The surface that this binder covers on the transcription elongation factor GreA, from an unclassified Chloroflexota bacterium, is formed by proline-containing loops and the helices and strands beside them. It presents nonpolar side chains, exposed backbone groups and, along one stretch, positively charged arginines.

The target sequence, which may represent a single domain of the protein, is: MTAELDELTRVKRPEVVARIKTAREHGDLKENAEYHAAREEQSFLEGRVQALEDRIRRAVVADETATGRVLIGSTVKVETGGDEVTYTIVGSAEANPAAGRLSSASPVGAALLGALPGAEVEVRTPRGPVRYRVLAVD

The starting design is a helical minibinder of 94 residues: SKEREEKEKENLKEFLKIGKKIFKEFRKKFKKEDPKQVKIVDEFKKELEKAGKKRDLKEFEKIFKKQEKRLKGKLADFLLDLVYPLIERHFYLA

Folding the sequences together gives this model.
């Protein structure tokens, strides 16, 4: 999506503008088939750009209004190492990992903050990277 | 924050206390069953304590990679399997 928008705006739009300018220099613009073809392509391109920008804007708005992100106070079910584990994200003073209360300031807790169900986060540990896949957020 | 710093101090004290207990028991087992590795076990304990006091998470990774190569056998595997969750709990989850 973003890569397509970049190509349309940086590459194709300038190319079409250049074609329109060239066509204008050499004839009756009403009758020039190349000019009319370029104008039609410009109209299609601008429509495509607008549609992509609207889709991007809608995606940003949906993300900003989404509920179910991991926050302090959230109960989060994760998959790690083939096991399901449930954590409650809490402040550092309330942390008790043995009881499933995970500090928001810890490496794992911080990596989970802001995540949505389906997200995967990675934390380096003494035995290498460990992946946590978010299955559910309360 | 001050609350985070106080909790980290408590976590470190608990890590060191539990770690000392684990290494004391395993040192006894190594001395009886595989005495040539006792010096490596003592070094491992000191390295973990130093890294924990500094809260140097990258150093934990270096120490584990090193000691997994040096410590051999079933007893060593048990020691590593107890020490890893201790580090994870106190420095990666708390």
């Amino acid at each position: 999506m973003t890569a397509e928008l970049d190509e349309l705006t940086r590459v194709k739009r300038p190319e079409v503008v250049a074609r329109i300018k060239t066509a204008r220099e050499h004839g009756d613009l009403k009758e020039n088939a190349e000019y009319h073809a370029a104008r039609e392509e410009q109209s299609f391109l601008e429509g495509r750009v607008q549609a992509l920008e609207d889709r991007i804007r809608r995606a940003v708005v949906a993300d900003e209004t989404a509920t179910g992100r991991v926050l302090i106070g959230s109960t989060v079910k994760v998959e790690t190492g083939g096991d399901e584990v449930t954590y409650t994200i809490v402040g550092s003073a309330e942390a008790n990992p043995a009881a499933g209360r995970l500090s928001s300031a810890s490496p794992v807790g911080a990596a989970l903050l802001g995540a949505l169900p389906g997200a995967e986060v990675e934390v380096r540990t003494p035995r290498g990277p460990v992946r946590y896949r978010v299955l559910a957020v309360d | 924050s001050k609350e985070r710093e106080e909790k980290e101090k408590e976590n470190l004290k608990e890590f060191l206390k539990i770690g000392k207990k684990i290494f004391k028991e395993f040192r006894k087992k190594f001395k009886k069953e595989d005495p040539k590795q006792v010096k490596i076990v003592d070094e491992f304990k000191k390295e973990l304590e130093k890294a924990g006091k500094k809260r140097d998470l990258k150093e934990f990774e270096k120490i584990f990679k090193k000691q997994e190569k040096r410590l051999k056998g079933k007893l060593a595997d048990f020691l590593l399997d107890l020490v890893y969750p201790l580090i994870e709990r106190h420095f990666y989850l708390a």

All structures and binding outcomes described here are computed, not measured.

In the starting model, the binder's third and fourth helices meet the target segment from Arg124 to Arg127. Binder residues Phe60, Phe64, Tyr84 and Tyr92 gather around target Pro126, while salt bridges join binder Glu61 to target Arg124, and binder Glu68 and Asp81 to target Arg127. Near the binder's C-terminus, Leu93 rests against target Pro97, Leu102 and Val108, and the backbone of Tyr92 and Leu93 forms hydrogen bonds with target Ser103, Ser106 and Val108. The binder's first helix reaches the target through Arg4 and Lys7. Each variant is made from the working design, meaning the best design so far, and is judged against it.

The first variant, Asp34→Asn + Lys54→Arg, is predicted to destabilize the complex severely. Neither binder position has a lasting contact with the target, since Asp34 lies in a loop and Lys54 in the second helix, yet the variant cannot be placed on GreA with confidence. The contacts do not explain this result. An effect on the binder's own fold is conceivable, but it cannot be assigned to either substitution.

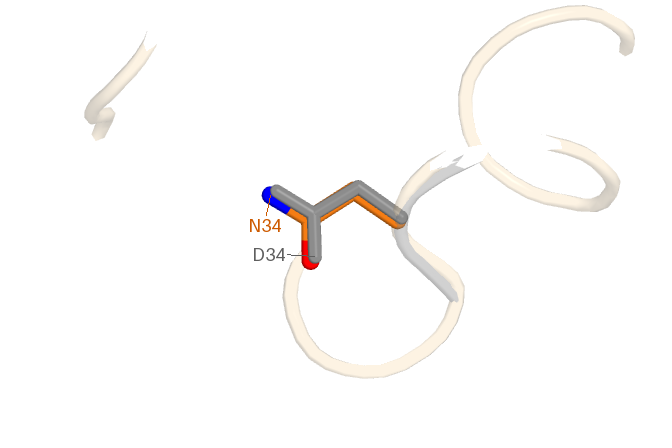
Binder Asp34→Asn, with no target residue near enough to draw; close-ups show the old side chain in gray, the new one in orange and any target residues in blue. These views use one predicted model apiece and draw its polar contacts as dashes; a bond that most other predictions lack is treated as absent in the text.

Glu88→Asp underperforms the working design in predicted binding. Binder Glu88, on the fourth helix, only grazes target Tyr132, and with aspartate there the binding geometry becomes uncertain. Aspartate keeps the negative charge on a shorter side chain and is less favorable in a helix, so it may unsettle this part of the binder without offering the target anything new.

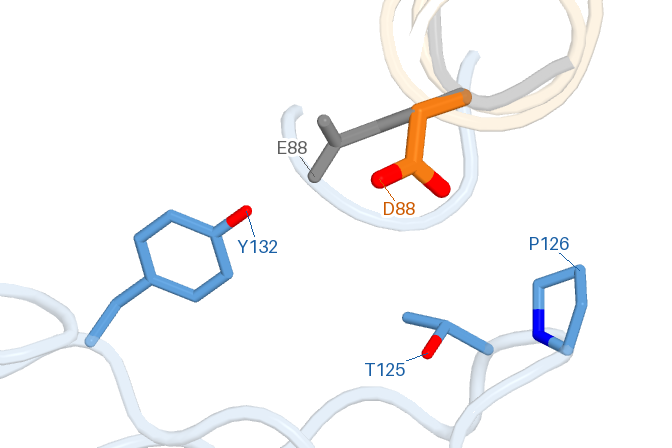
Binder Glu88→Asp, overlaid beside target Thr125, Pro126 and Tyr132.

For Leu82→Glu + Arg89→Met, the prediction is a large loss of affinity. Both positions lie on the binder's fourth helix, where Arg89 leans on target Pro97 and Leu82 makes no regular contact. No reliable bound arrangement emerges for the variant. Replacing a leucine with a charged residue could disturb packing between the binder's helices, although the effects of the two substitutions cannot be separated.

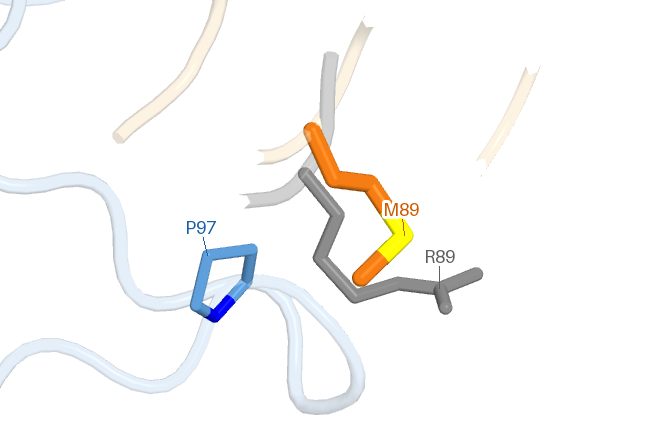
Binder Arg89→Met, overlaid beside target Pro97.

In the Glu61→Ile + Leu93→Phe variant, modelled binding is far weaker than in the working design. Isoleucine on the third helix cannot reproduce the salt bridge from Glu61 to target Arg124. Phenylalanine, meanwhile, may be too bulky for the space that Leu93 fills among target Pro97, Leu102 and Val108, where any displacement could strain the adjoining backbone hydrogen bonds. Both explanations are inferences, because the variant yields no dependable model of the complex.

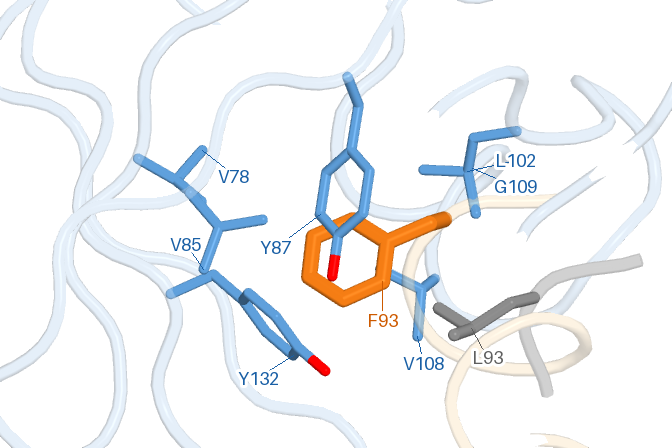
Binder Leu93→Phe, overlaid among target residues including Tyr87, Leu102, Val108 and Tyr132.

Lys7→Arg is expected to destabilize the complex. From the binder's first helix, Lys7 donates a hydrogen bond to the backbone of target Ala95, whereas the arginine variant has no well-defined placement. As the positive charge is retained, the difference may lie in geometry, with the broad guanidinium group fitting this backbone site less well than the compact amine of lysine. The starting sequence is still the working design.

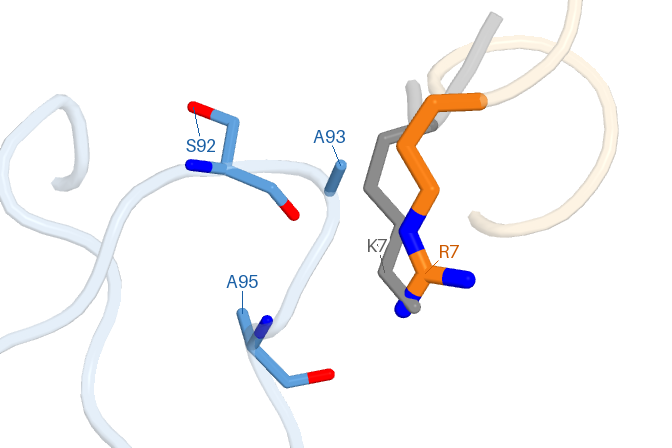
Binder Lys7→Arg, overlaid beside target Ser92, Ala93 and Ala95.

Tyr84→Phe outperforms the working design in predicted binding and is carried forward. On the fourth helix, Tyr84 lies against target Thr125, Pro126 and Arg127 and forms a hydrogen bond to Thr125. Phenylalanine gives up that bond but keeps the packing. The ring therefore appears to be the useful part of the residue, and the hydroxyl may cost more to remove from water than its hydrogen bond repays.

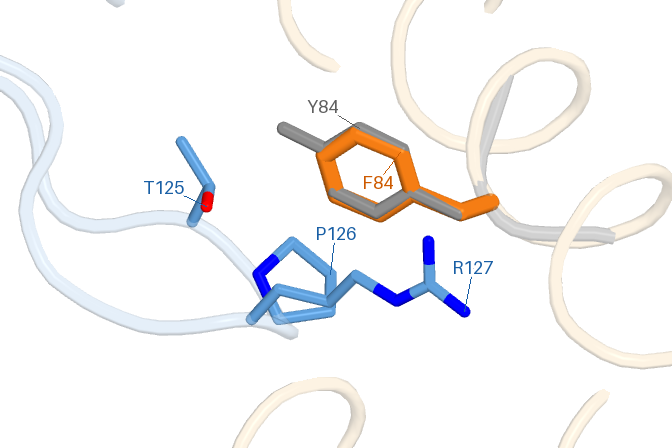
Binder Tyr84→Phe, overlaid beside target Thr125, Pro126 and Arg127.

With Ala94→Met, the calculation points to a large loss of affinity. Ala94 is the binder's last residue and sits against target Pro97, and with methionine in its place the position of the binder is left unresolved. A long side chain may crowd this site and disturb the backbone hydrogen bonds made by the preceding binder residues, Tyr92 and Leu93.

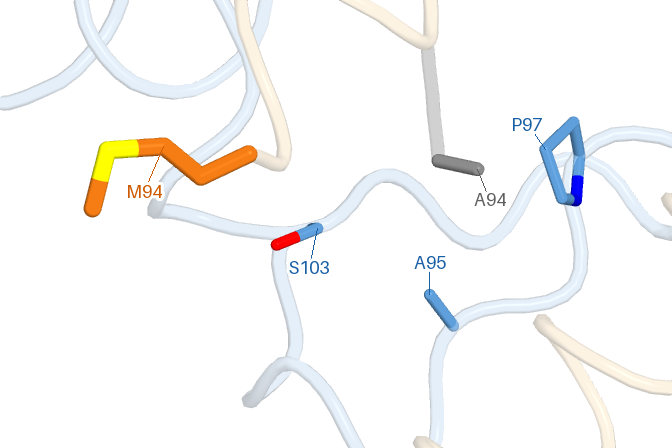
Binder Ala94→Met, overlaid beside target Ala95, Pro97 and Ser103.

The Glu14→Tyr + Phe60→Tyr variant is predicted to hold the target far more weakly than the working design does. Binder Glu14, on the first helix, lies near the like charge of target Glu40, while Phe60, on the third, contacts target Pro126. Removing the repulsion ought in principle to help, but no trustworthy arrangement is found. An added hydroxyl near the nonpolar proline is one possible cause, and the bulky ring at position 14 is another.

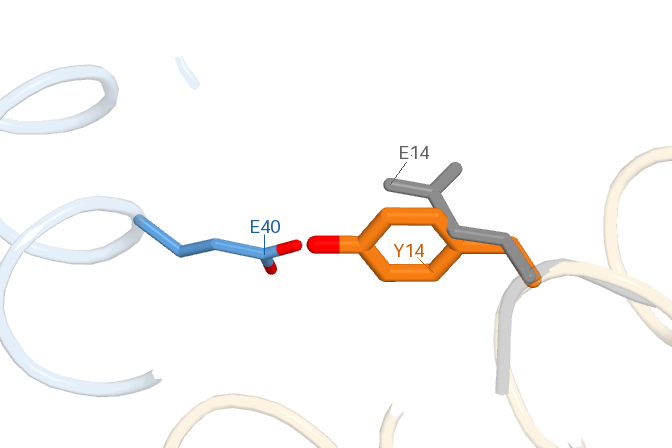
Binder Glu14→Tyr, overlaid beside target Glu40.

Glu14→Arg + Leu93→Gln greatly destabilizes the modelled complex. Arginine could turn the repulsion from target Glu40 into an attraction, but the variant's placement is too uncertain to show such a pairing. Glutamine brings a polar amide to the nonpolar patch that Leu93 occupies. Both replacements of Leu93 so far accompany large losses, which suggests that leucine suits the site, although each comes with a second substitution.

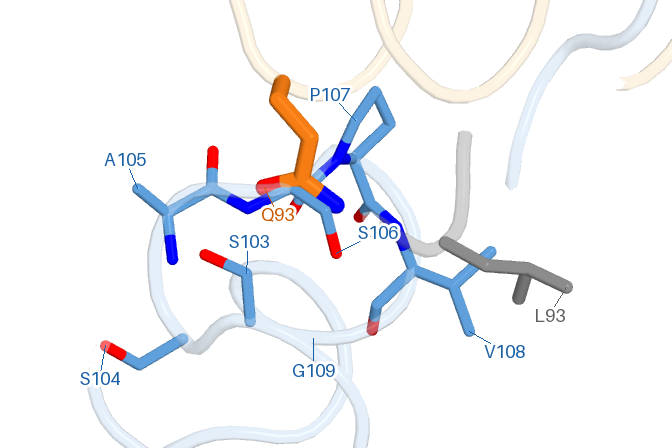
Binder Leu93→Gln, overlaid beside the target segment from Ser103 to Gly109.

Leu80→Phe + Glu88→Met outperforms the working design by a wide margin in the prediction, and both fourth-helix substitutions are retained. Phe80, like the leucine before it, only brushes target Arg127. Met88 settles against target Thr125, whereas glutamate has just a glancing contact with target Tyr132. A flexible, uncharged side chain plausibly extends the packing around binder Phe84 and Tyr92. The visible change is thus at position 88, but the gain belongs to the pair.

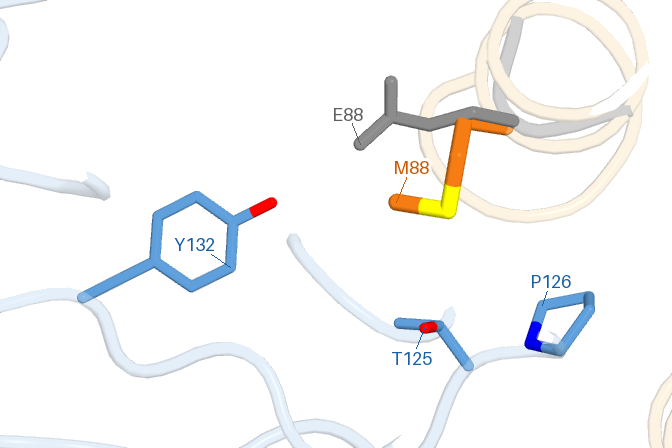
Binder Glu88→Met, with target Thr125, Pro126 and Tyr132.

Ala94→Val is predicted to have little effect on affinity, and the working design keeps alanine. Valine preserves the contact with target Pro97, although the backbone of binder Leu93 loses its hydrogen bond to target Ser106. Taken with the earlier methionine variant, this suggests that the terminal position accepts a modest increase in size without benefiting from it.

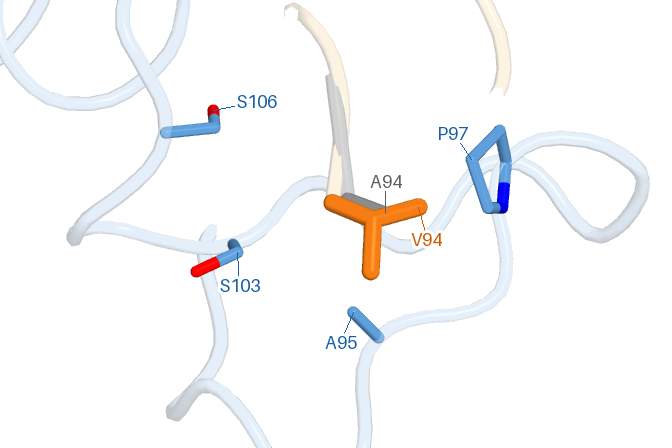
Binder Ala94→Val, with target Ala95, Pro97, Ser103 and Ser106.

In the Glu68→Tyr variant, computed binding is far weaker than in the working design. Glu68, on the third helix, forms a salt bridge with target Arg127, while tyrosine finds no lasting partner and the binder shifts. Binder Phe84 loses its packing against target Pro126, as does Glu61 against target Arg124. On the first helix, Arg4 moves from target Ser92 to Ala93, and Lys7 approaches the like charge of target Arg101. The salt bridge therefore seems to help hold the whole interface in register.

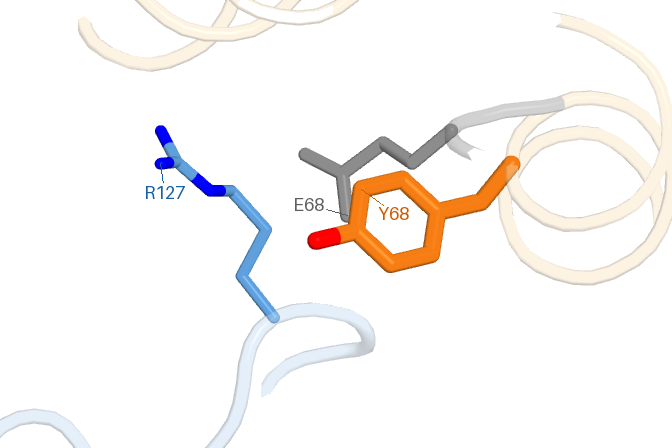
Binder Glu68→Tyr, with target Arg127.

Phe64→Tyr is predicted to destabilize the complex. At this third-helix position, either ring lies against target Pro126 and Arg127, so the differences appear elsewhere. The salt bridges from binder Glu61 to target Arg124 and from binder Glu68 to target Arg127 are both lost. New contacts, of binder Arg4 with target Ala93 and binder Lys65 with target Pro126, evidently do not compensate. Accommodating the hydroxyl may push the neighboring charged groups out of alignment.

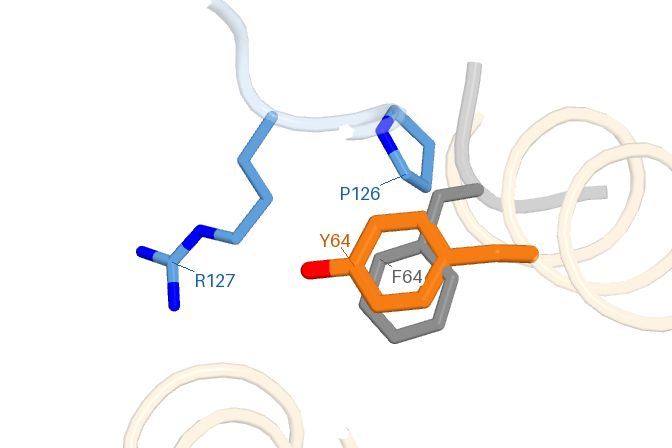
Binder Phe64→Tyr, with target Pro126 and Arg127.

Glu10→Lys + Ala76→Gly falls short of the working design in expected binding. Neither position, on the first and fourth helices respectively, engages the target consistently before or after the change, but the binder moves. Its Glu61 parts from target Arg124, its Lys7 nears target Arg101, and its Arg4 exchanges target Ser92 for Ala93, while its Phe80 closes onto target Arg127. The effect is presumably indirect, arising from the reversed charge, the tendency of glycine to loosen a helix, or both.

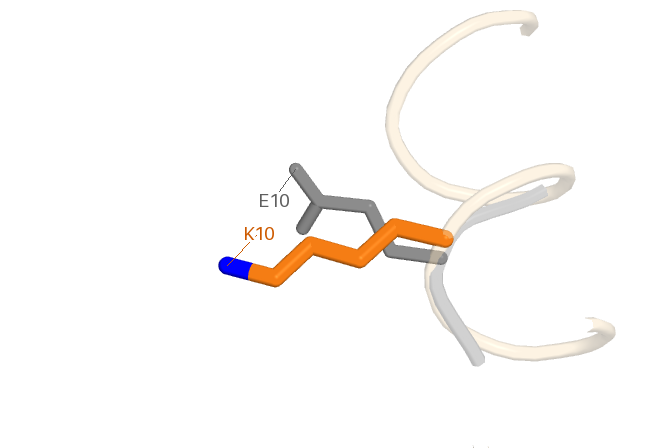
Binder Glu10→Lys in overlay, with no target residue near enough to draw.

For Gly19→Leu + Arg89→Glu, the prediction is a gain in affinity, and both substitutions enter the working design. Position 19, on the first helix, has no persistent target contact as either residue, and Glu89 rests on target Pro97 as arginine does. The contacts thus offer no clear explanation. Leucine may steady the helix better than glycine, and glutamate may improve the local balance of charge, but neither is tested alone.

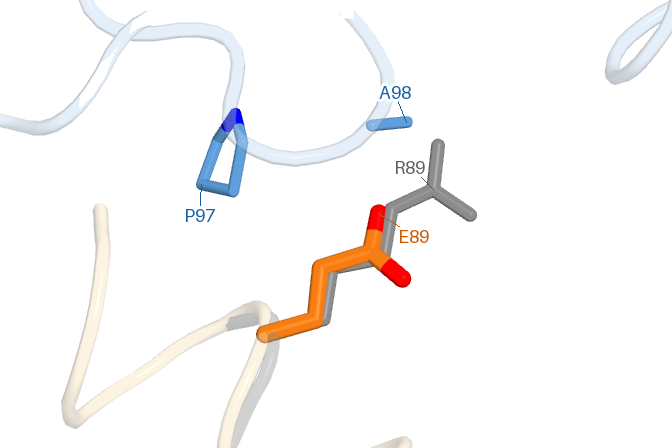
Binder Arg89→Glu, overlaid beside target Pro97 and Ala98.

The Glu3→Lys + Glu61→Gln variant is modelled to bind about as strongly as the working design and is not adopted. Binder position 3, on the first helix, only skims target Ala93 with either charge. Gln61 keeps the packing along target Arg124, Thr125 and Pro126, and replaces the salt bridge with a hydrogen bond to the Arg124 backbone. Binder Tyr92 gains contact with target Val123, while binder Phe60 leaves Pro126. A neutral polar residue of similar length can apparently stand in for Glu61, at least in this pairing.

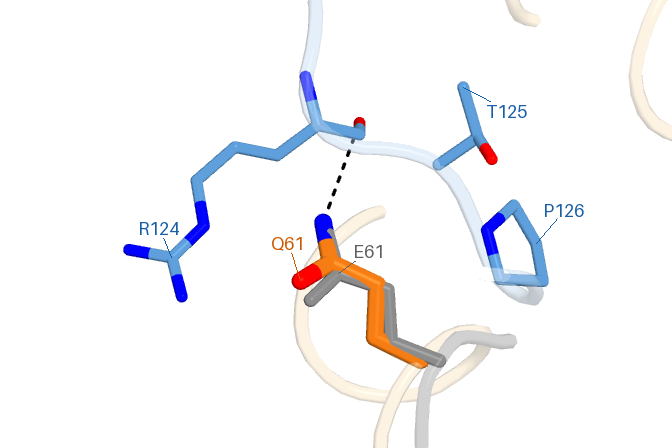
Binder Glu61→Gln, with target Arg124, Thr125 and Pro126.

Glu3→Lys + Phe64→Leu is predicted to destabilize the complex and is set aside. Binder Lys3 again makes only marginal contact with target Ala93. Leu64 still meets target Pro126 but no longer reaches Arg127, whereas phenylalanine spans both. Since Lys3 also occurs in the preceding neutral variant, loss of the aromatic ring is the likelier cause, although it is not isolated.

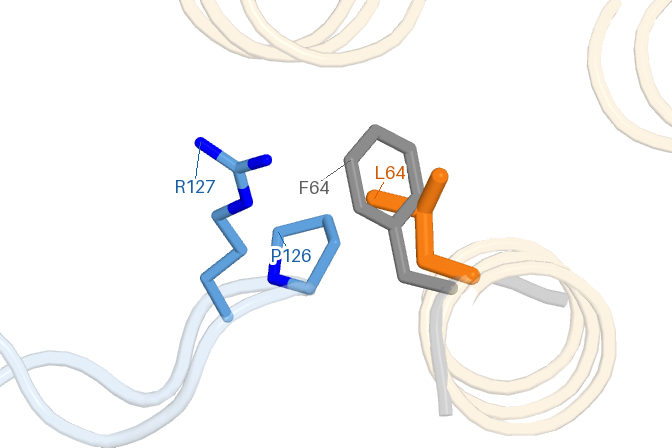
Binder Phe64→Leu, with target Pro126 and Arg127.

The best design overall carries Gly19→Leu + Leu80→Phe + Tyr84→Phe + Glu88→Met + Arg89→Glu. It is predicted to bind far better than the starting design, and its interface is modelled with confidence.

Its sequence is: SKEREEKEKENLKEFLKILKKIFKEFRKKFKKEDPKQVKIVDEFKKELEKAGKKRDLKEFEKIFKKQEKRLKGKLADFLFDLVFPLIMEHFYLA

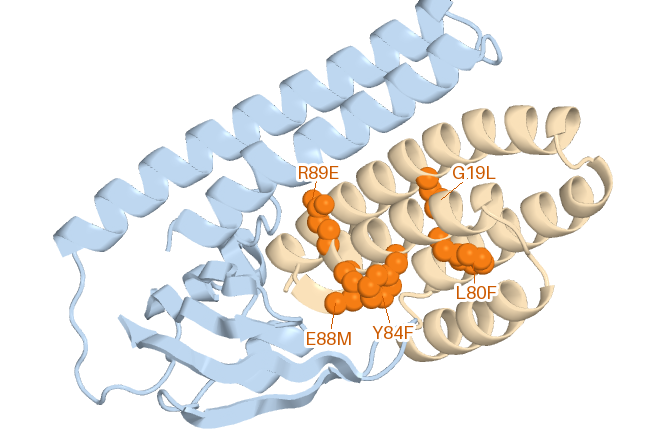
The whole final complex, with the target in pale blue, the binder in pale orange and the side chains that differ from the start as orange spheres.

Taken together, the predictions favor a binder that surrounds target Thr125 and Pro126 with largely nonpolar side chains. Binder Phe60, Phe64, Phe84, Met88 and Tyr92 supply this surface, with phenylalanine preferred to tyrosine at positions 64 and 84, and Met88 favored in combination with Phe80. Around it, the acidic binder residues Glu68 and Asp81 pair with target Arg127, while position 61 appears to accept glutamate or glutamine beside target Arg124. At the binder's C-terminus, the favored arrangement keeps Leu93 against target Pro97, Leu102 and Val108, preserves the backbone hydrogen bonding of Tyr92 and Leu93, and ends in a small residue. Lysine is preferred to arginine at binder position 7, facing the backbone of target Ala95, and Leu19 and Glu89 are favored as a pair.

The predictions argue against exchanging the binder's acid at position 68 for an aromatic ring, adding a hydroxyl at 64 or placing a long side chain at 94. Less directly, they disfavor a smaller residue at 64 and an aromatic or polar one at 93. They also counsel care away from the interface, where even conservative substitutions can accompany a large loss of predicted affinity.